A lone tryptophan sits at the binding site of this target, an unannotated protein from an Actinomycetes bacterium. It shares a loop with an arginine and a leucine, and a lysine lies just before them. The binder is a nanobody, numbered sequentially along its chain rather than by an antibody scheme.

Target: MEPLRWALMEASSLNIHQVSFTSSLANTAIDAAERELHVRYGPFAELPGLEASTFEPPTGVFLVATNSLGVVGGVGVRGITPHIGEVKRLWVHDEARRQGVASSLMSAVEEASCDLGFSMLVLETGPLQPEAVSLYHSLGFDQVDELPVSVSTHHEAIRFTKQIRA

Starting nanobody: QVQLVESGGGSAQPGGSLRLSCAVSGSLSDVVAMGWFRQAPGKQRELVARIKGRTGGTNYADSVKGRFTISRDNGWNTVYLQSNSLKPEDSAVYYCNVMELGAGIGDVFAYWGQGTQVTVSS

Predicted complex (target, then binder):
């Protein structure tokens, strides 16, 4: 596990860290993501509350990506059932876009999710997020009309699942 | 399925009060904000009041500051609008709104109720 993770990080000049959701590294990523949310939806917008246990082993995980510029992205998975995890809080710093950071984060969180015992990942994204939709397709997620679990029922959501351990 | 149902609308005299309620059914996990918007005939829907999901901070339209108060219950099941010192210009359909975050930071979903009519006589 550890040697493979280091080799992946060195090859990309990108380091991916599994961290506590309350760590300083996670807080840095969350603060940067909240700044982007403010840009998109105004200064009143804020990330939902911090439920540290949501993204903590054994029922969840949180990852942060760093490079020479500092923190460049993050992603979490929370357990919906013992076997199904939901991807949340995917974020990539604007200046690090198109450098494979999102793909690397998603691949790493998929591996971490398998290690936690999840066999399926689920997620929802908006119809106005074409880069995210393309990413999920390229990573082998299947678009579905309904998720196998009750996560959210927003009628405009684009829904994806991926079997991550057969 | 998430549904928002407004209640508490109706008629009032100028200077009167109404308490609007919005019941949330279903599960919400990542609430960004809850709020009230209103739309008078021939006008665009406008923000009346919002309450942040995490911090509970509030924001009001200038036209209602000091007269309206937004609040929510501890269980995230109901958001309220206490509307005092009502004026004829407050007449509108009032809509409850909830904003929820999806998988990515840019994925904000909005839920809307069907609306409740508030009519303030002149």

Every structure here is predicted, and each effect comes from comparing computed interfaces, with nothing measured. Each trial edits the parent, the best design so far.

Problem: The nanobody's Ser27 in CDR1 grazes the target's Val151, and Gly104 in CDR3 grazes its Leu90. What follows from Ser27 to Lys and Gly104 to Glu?

Solution: The modelled interface improves, and this becomes the parent. Lys27 makes only glancing contact. Glu104 packs against the target's Leu90, Ala132 and Tyr136 and hydrogen-bonds to Thr125 and Tyr136. Reaching those hydroxyls probably helps, though the edits are not tested separately.

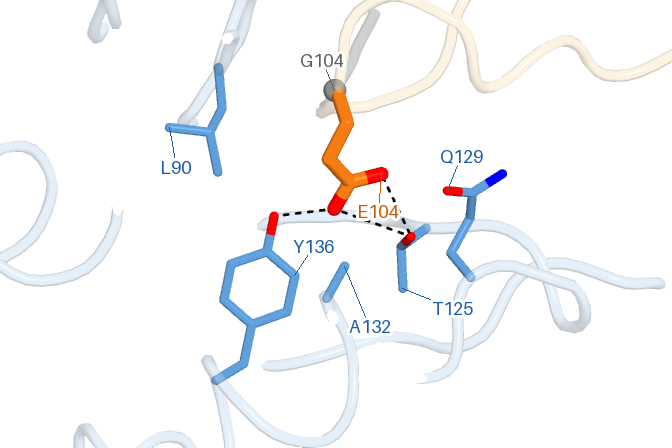
Gly104 to Glu near Leu90, Thr125 and Tyr136, with old side chains gray, new ones orange and target residues blue. In every panel, a dashed line is a polar contact in that particular model; some don't hold up in repeat predictions, and the text doesn't count them.

Problem: Ser29 in CDR1 hydrogen-bonds to the target's Arg78, while Gly57 in CDR2 brushes its Phe44. How do Ser29 to Asn and Gly57 to Phe fare?

Solution: The design ranks lower and is dropped. Asn29 keeps the bond and adds one to the target's Val151 backbone, while Phe57 finds no steady partner. The contacts leave the decline unexplained.

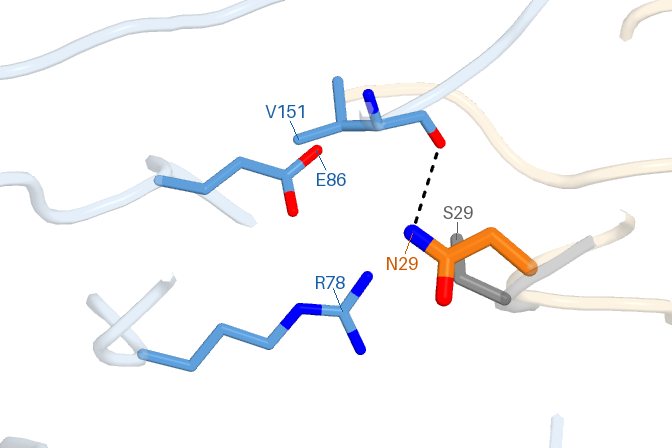
Ser29 to Asn, with the target's Arg78, Glu86 and Val151.

Problem: In CDR3, Asp107 hydrogen-bonds to the target's Thr125 and Gly126, and Phe109 lies against both, plus His154 and Ala157. What about Asp107 to Asn and Phe109 to Trp?

Solution: The prediction is about level, so the parent stays. Asn107 keeps the Thr125 bond but loses Gly126, and Trp109 extends to the target's Glu124. This surface seems to accept either ring.

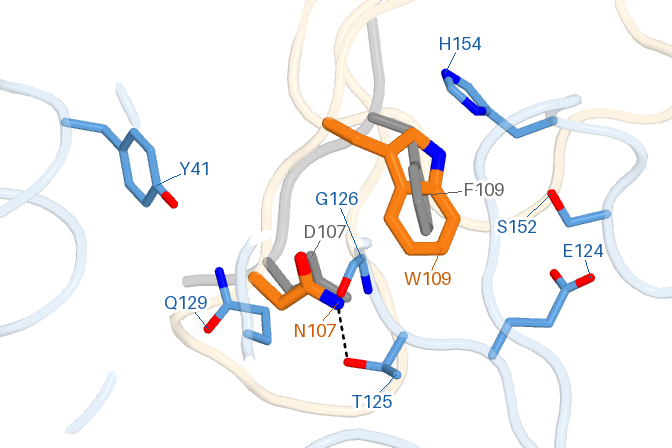
Phe109 to Trp and Asp107 to Asn, near the target's Thr125, Gly126 and His154.

Problem: Leu101 in CDR3 rests on the target's Pro48 and bonds through its backbone to Lys88. Asp107 holds the target's Thr125 and Gly126 and touches Gln129. What do Leu101 to Glu and Asp107 to Val do?

Solution: The pair comes out ahead in the prediction and is carried forward. Glu101 keeps the old contacts and forms salt bridges with the target's Lys88 and Arg89. Val107 gives up the hydrogen bonds but still packs on Gln129. Matching the basic pair with an acid plausibly outweighs that loss.

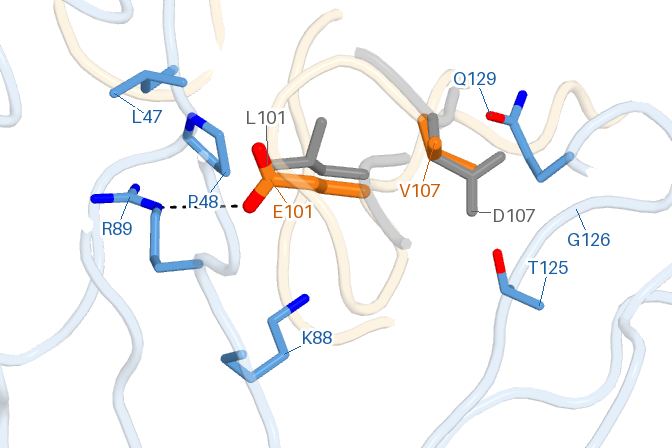
Leu101 to Glu and Asp107 to Val, with the target's Lys88, Arg89 and Gln129.

Problem: In CDR3, Glu100 hydrogen-bonds to the target's Ser152, and the Gly102 backbone to its Lys88. Do Glu100 to Gln and Gly102 to Phe matter?

Solution: The ranking hardly moves, and neither is kept. Phe102 covers the target's Glu124 to Gly126, but the nanobody's Phe109 loses packing there. Gln100 lets go of Ser152, and Glu101 loses its Lys88 salt bridge. Gains and losses may cancel.

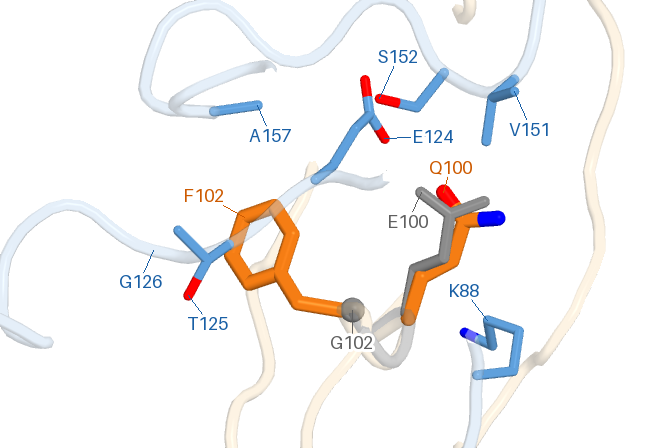
Gly102 to Phe and Glu100 to Gln, near the target's Lys88, Thr125 and Ser152.

Problem: Ala103 in CDR3 packs on the target's Leu123 and pairs backbone to backbone with Arg89, Leu90 and Glu124. What does Ala103 to Ser change?

Solution: By the model, the nanobody is more likely to bind, and it becomes the parent. Ser103 retains those contacts and adds hydrogen bonds to the target's backbone at Val87 and Glu124. This edit comes alone, so it earns the credit: a hydroxyl apparently satisfies nearby polar groups while adding little bulk.

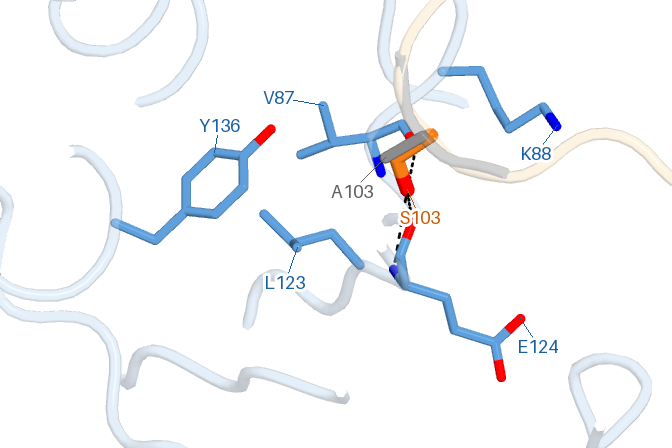
Ala103 to Ser among the target's Val87, Leu123 and Glu124.

Problem: In CDR2, Gly53 skims the target's Glu46. Arg54 forms a salt bridge with its Glu34 and contacts Glu46 through Gly49. Where do Gly53 to Ser and Arg54 to Ser lead?

Solution: The design ranks about the same and is set aside. Ser53 makes little contact, while Ser54 hydrogen-bonds to the target's Glu46 and Leu47. The lost salt bridge appears dispensable.

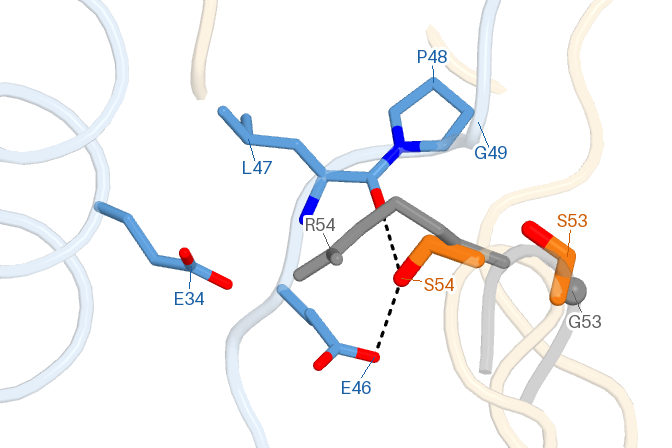
Arg54 to Ser and Gly53 to Ser, with the target's Glu34, Glu46 and Leu47.

Problem: The nanobody's Ala33 in CDR1 has no steady contact, and Arg54 still bridges to the target's Glu34. What comes of Ala33 to Val with Arg54 to Ser?

Solution: The prediction is essentially a tie, leaving the parent in place. Val33 and the nanobody's Val31 settle on the target's Pro48, while Asp30 loses its Lys88 salt bridge. Ser54 bonds to the target's Gly49 backbone. The loops seem to trade one grip for another.

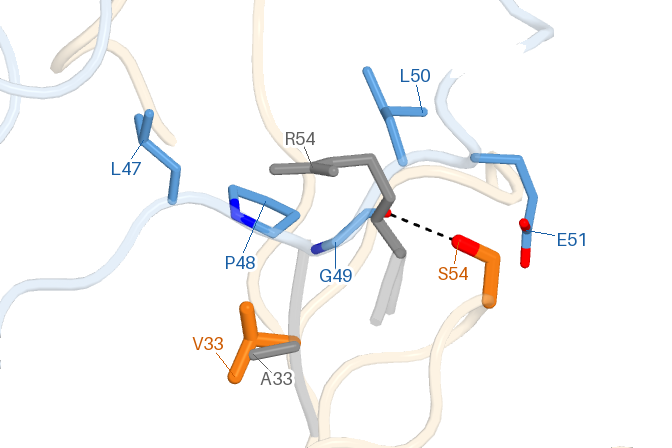
Arg54 to Ser and Ala33 to Val near the target's Pro48 and Gly49, with the old binder laid onto the new pose.

Problem: Asp30 in CDR1 forms salt bridges with the target's Arg78 and Lys88, and Glu101 with Lys88 and Arg89. What if the acids swap lengths, Asp30 to Glu and Glu101 to Asp?

Solution: The modelled interface deteriorates, and the swap is discarded. Asp101 keeps its partners, but Glu30 loses Lys88, and CDR2 loses hydrogen bonds to the target's Glu46 and Leu47. The altered reach may disturb the neighboring loop.

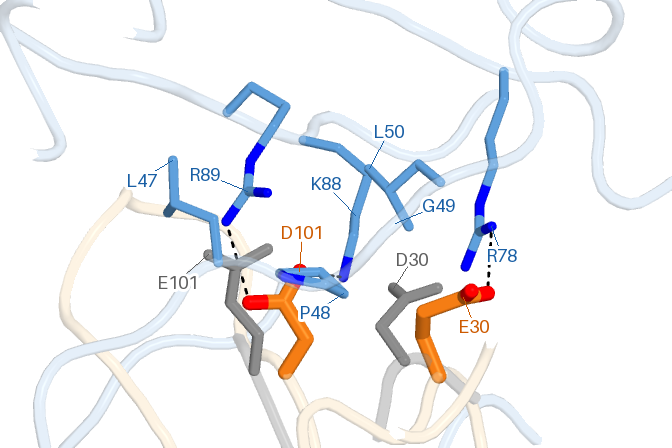
Asp30 to Glu and Glu101 to Asp, facing the target's Arg78, Lys88 and Arg89.

Problem: Val32 in CDR1 packs on the target's Pro48, and Ser103 bonds to its Val87 and Glu124 backbone. How are Val32 to Gln and Ser103 to Asp received?

Solution: The design ranks far worse and is dropped. The model cannot place it with confidence, so there are no contacts to read. A carboxylate would likely sit badly among backbone carbonyls, but Gln32 could also be responsible.

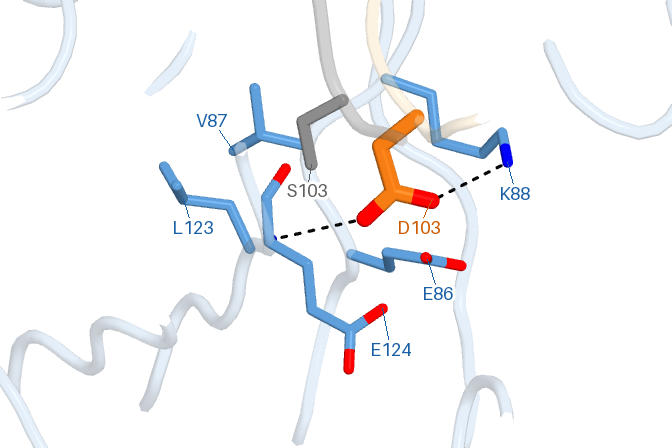
Ser103 to Asp, with the target's Val87, Leu123 and Glu124.

Problem: Arg50 in CDR2 grazes the target's Phe44. Ile105 in CDR3 nestles against the target's Ala33, Leu37, Leu47, Arg89 and Trp91. What happens with Arg50 to Val and Ile105 to Val?

Solution: Predicted binding is little changed, and the parent stands. Val50 has no steady contact, while Val105 loses only the target's Ala33. A smaller branched side chain seems adequate for this greasy patch.

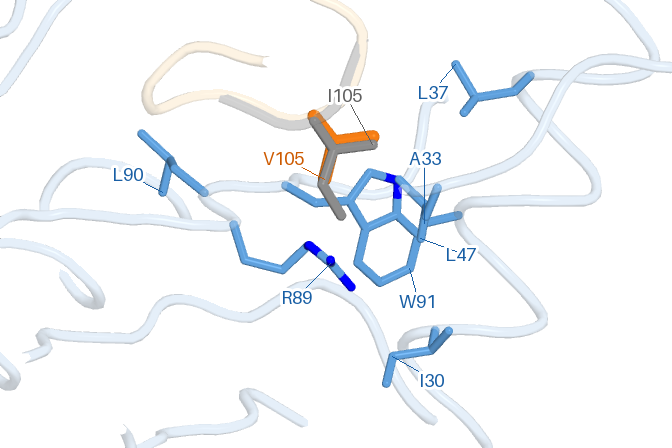
Ile105 to Val beside the target's Ala33, Leu37 and Trp91.

Problem: Gly53 lightly touches the target's Glu46, and Ser103 lends its hydroxyl to the Val87 and Glu124 backbone. What about Gly53 to Ser with Ser103 to Ile?

Solution: This pair falls far behind in the prediction and is not kept. Ser53 bonds to the target's Gly49. Ile103 packs widely, reaching the target's Met106 and Tyr136, but the hydroxyl's bonds vanish, as does the salt bridge from Glu101 to Lys88. Since Ser53 appeared earlier without apparent harm, crowding at 103 is the likelier cause.

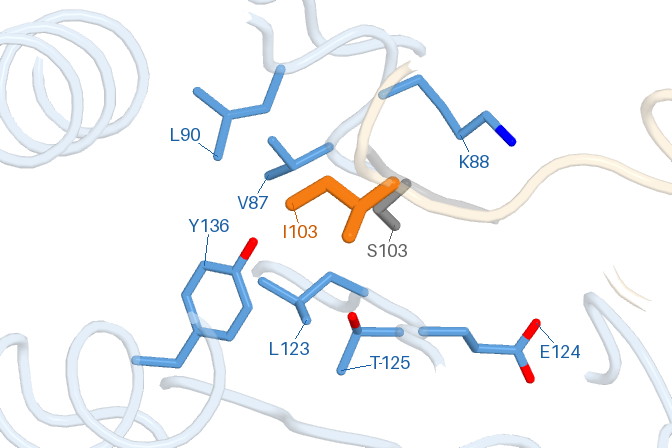
Ser103 to Ile among the target's Val87, Leu90, Leu123 and Tyr136.

Problem: Neither Leu28 nor Ala33 in the nanobody's CDR1 steadily touches the target. Can Leu28 to Ile and Ala33 to Val make a difference?

Solution: The design ranks higher and takes over as parent. Ile28 only brushes the target's Val151. Val33 and Val31 pack on the target's Pro48 and Lys27 bonds to its Thr153, while Asp30 releases Lys88. Val33 brought no gain alongside Ser54, so the benefit may depend on how the loop settles as a whole.

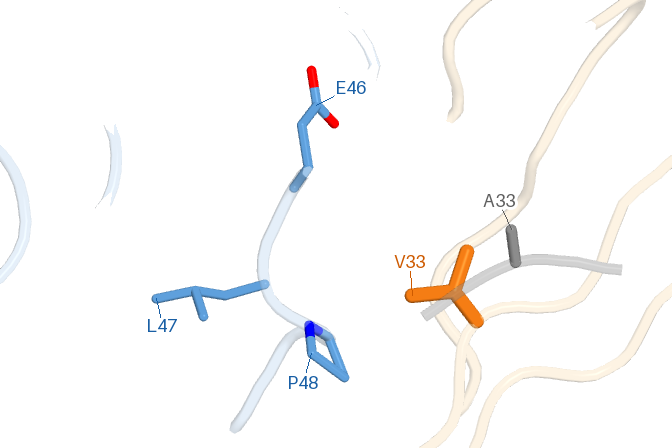
Ala33 to Val, with the target's Glu46, Leu47 and Pro48.

Problem: Ser29 skims the target's Val151 and Ser152. Glu104 packs on its Leu90 and hydrogen-bonds to Thr125 and Tyr136. What results from Ser29 to Thr and Glu104 to Asp?

Solution: The model finds binding much less likely, so the parent remains. Thr29 grazes the target's Arg78, and Asp104 keeps its hydrogen bonds but loses Leu90. The recent gains at the nanobody's Lys27 and Val31 also disappear. The shorter acid, a shifted CDR1 or both could be at fault.

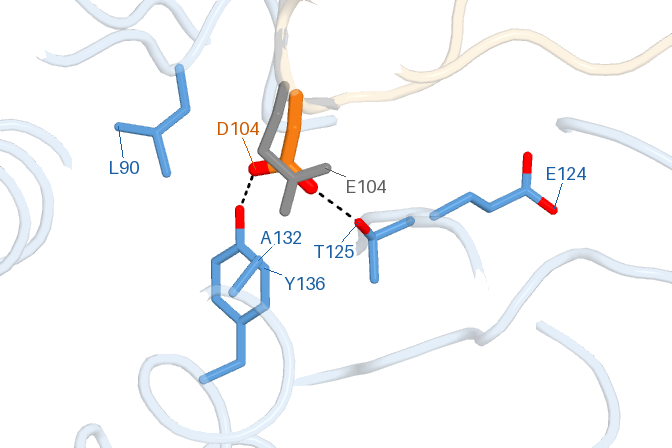
Glu104 to Asp near the target's Leu90, Thr125 and Tyr136.

Problem: Ser29 lies lightly against the target's Val151 and Ser152, and the Gly102 backbone bonds to its Lys88. How do Ser29 to Arg and Gly102 to Asn compare?

Solution: They come out behind in the prediction and are dropped. Asn102 adds packing on the target's Glu124 and Thr125. Arg29 bridges to the target's Glu86 but approaches the like-charged Arg78, and Lys27 and Val31 again lose contacts. Every replacement of Ser29 accompanies a decline, which suggests that larger residues unsettle CDR1, though none comes alone.

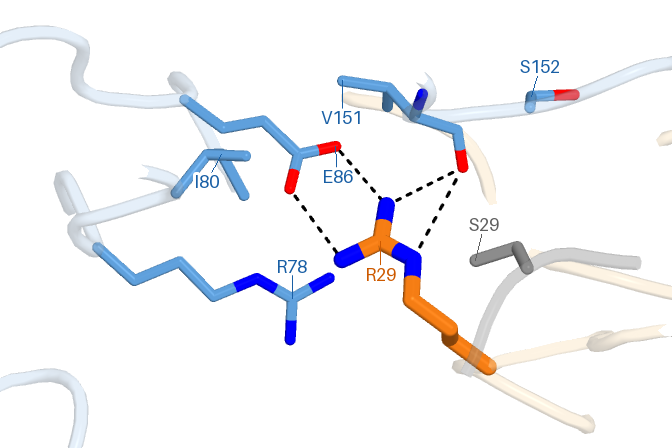
Ser29 to Arg, with the target's Arg78 and Glu86.

The best design overall carries Ser27 to Lys, Leu28 to Ile, Ala33 to Val, Leu101 to Glu, Ala103 to Ser, Gly104 to Glu and Asp107 to Val. It ranks far better than the start, and its predicted interface is moderately confident.

Final nanobody: QVQLVESGGGSAQPGGSLRLSCAVSGKISDVVVMGWFRQAPGKQRELVARIKGRTGGTNYADSVKGRFTISRDNGWNTVYLQSNSLKPEDSAVYYCNVMEEGSEIGVVFAYWGQGTQVTVSS

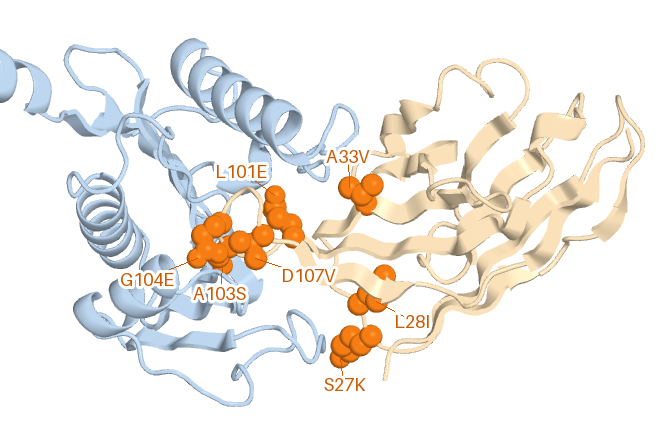
The final complex, target pale blue and nanobody pale orange, with side chains that differ from the start as orange spheres.

The predictions favor a CDR3 that pairs with the target's backbone around Arg89, Leu90 and Glu124. Along it, they favor an acid at 101 facing Lys88 and Arg89, a small hydroxyl at 103, and a glutamate at 104 spanning Leu90, Thr125 and Tyr136. A branched hydrophobic residue at 105 suits the target's Trp91 patch, and an aromatic ring at 109 suits its His154. In CDR1, valines at 31 and 33 cover the target's Pro48, while CDR2 appears more forgiving at 50, 53 and 54.

On the evidence of paired edits, the predictions argue against bulk or charge at 103, a shorter acid at 104, larger residues at 29, and swapping the acids at 30 and 101.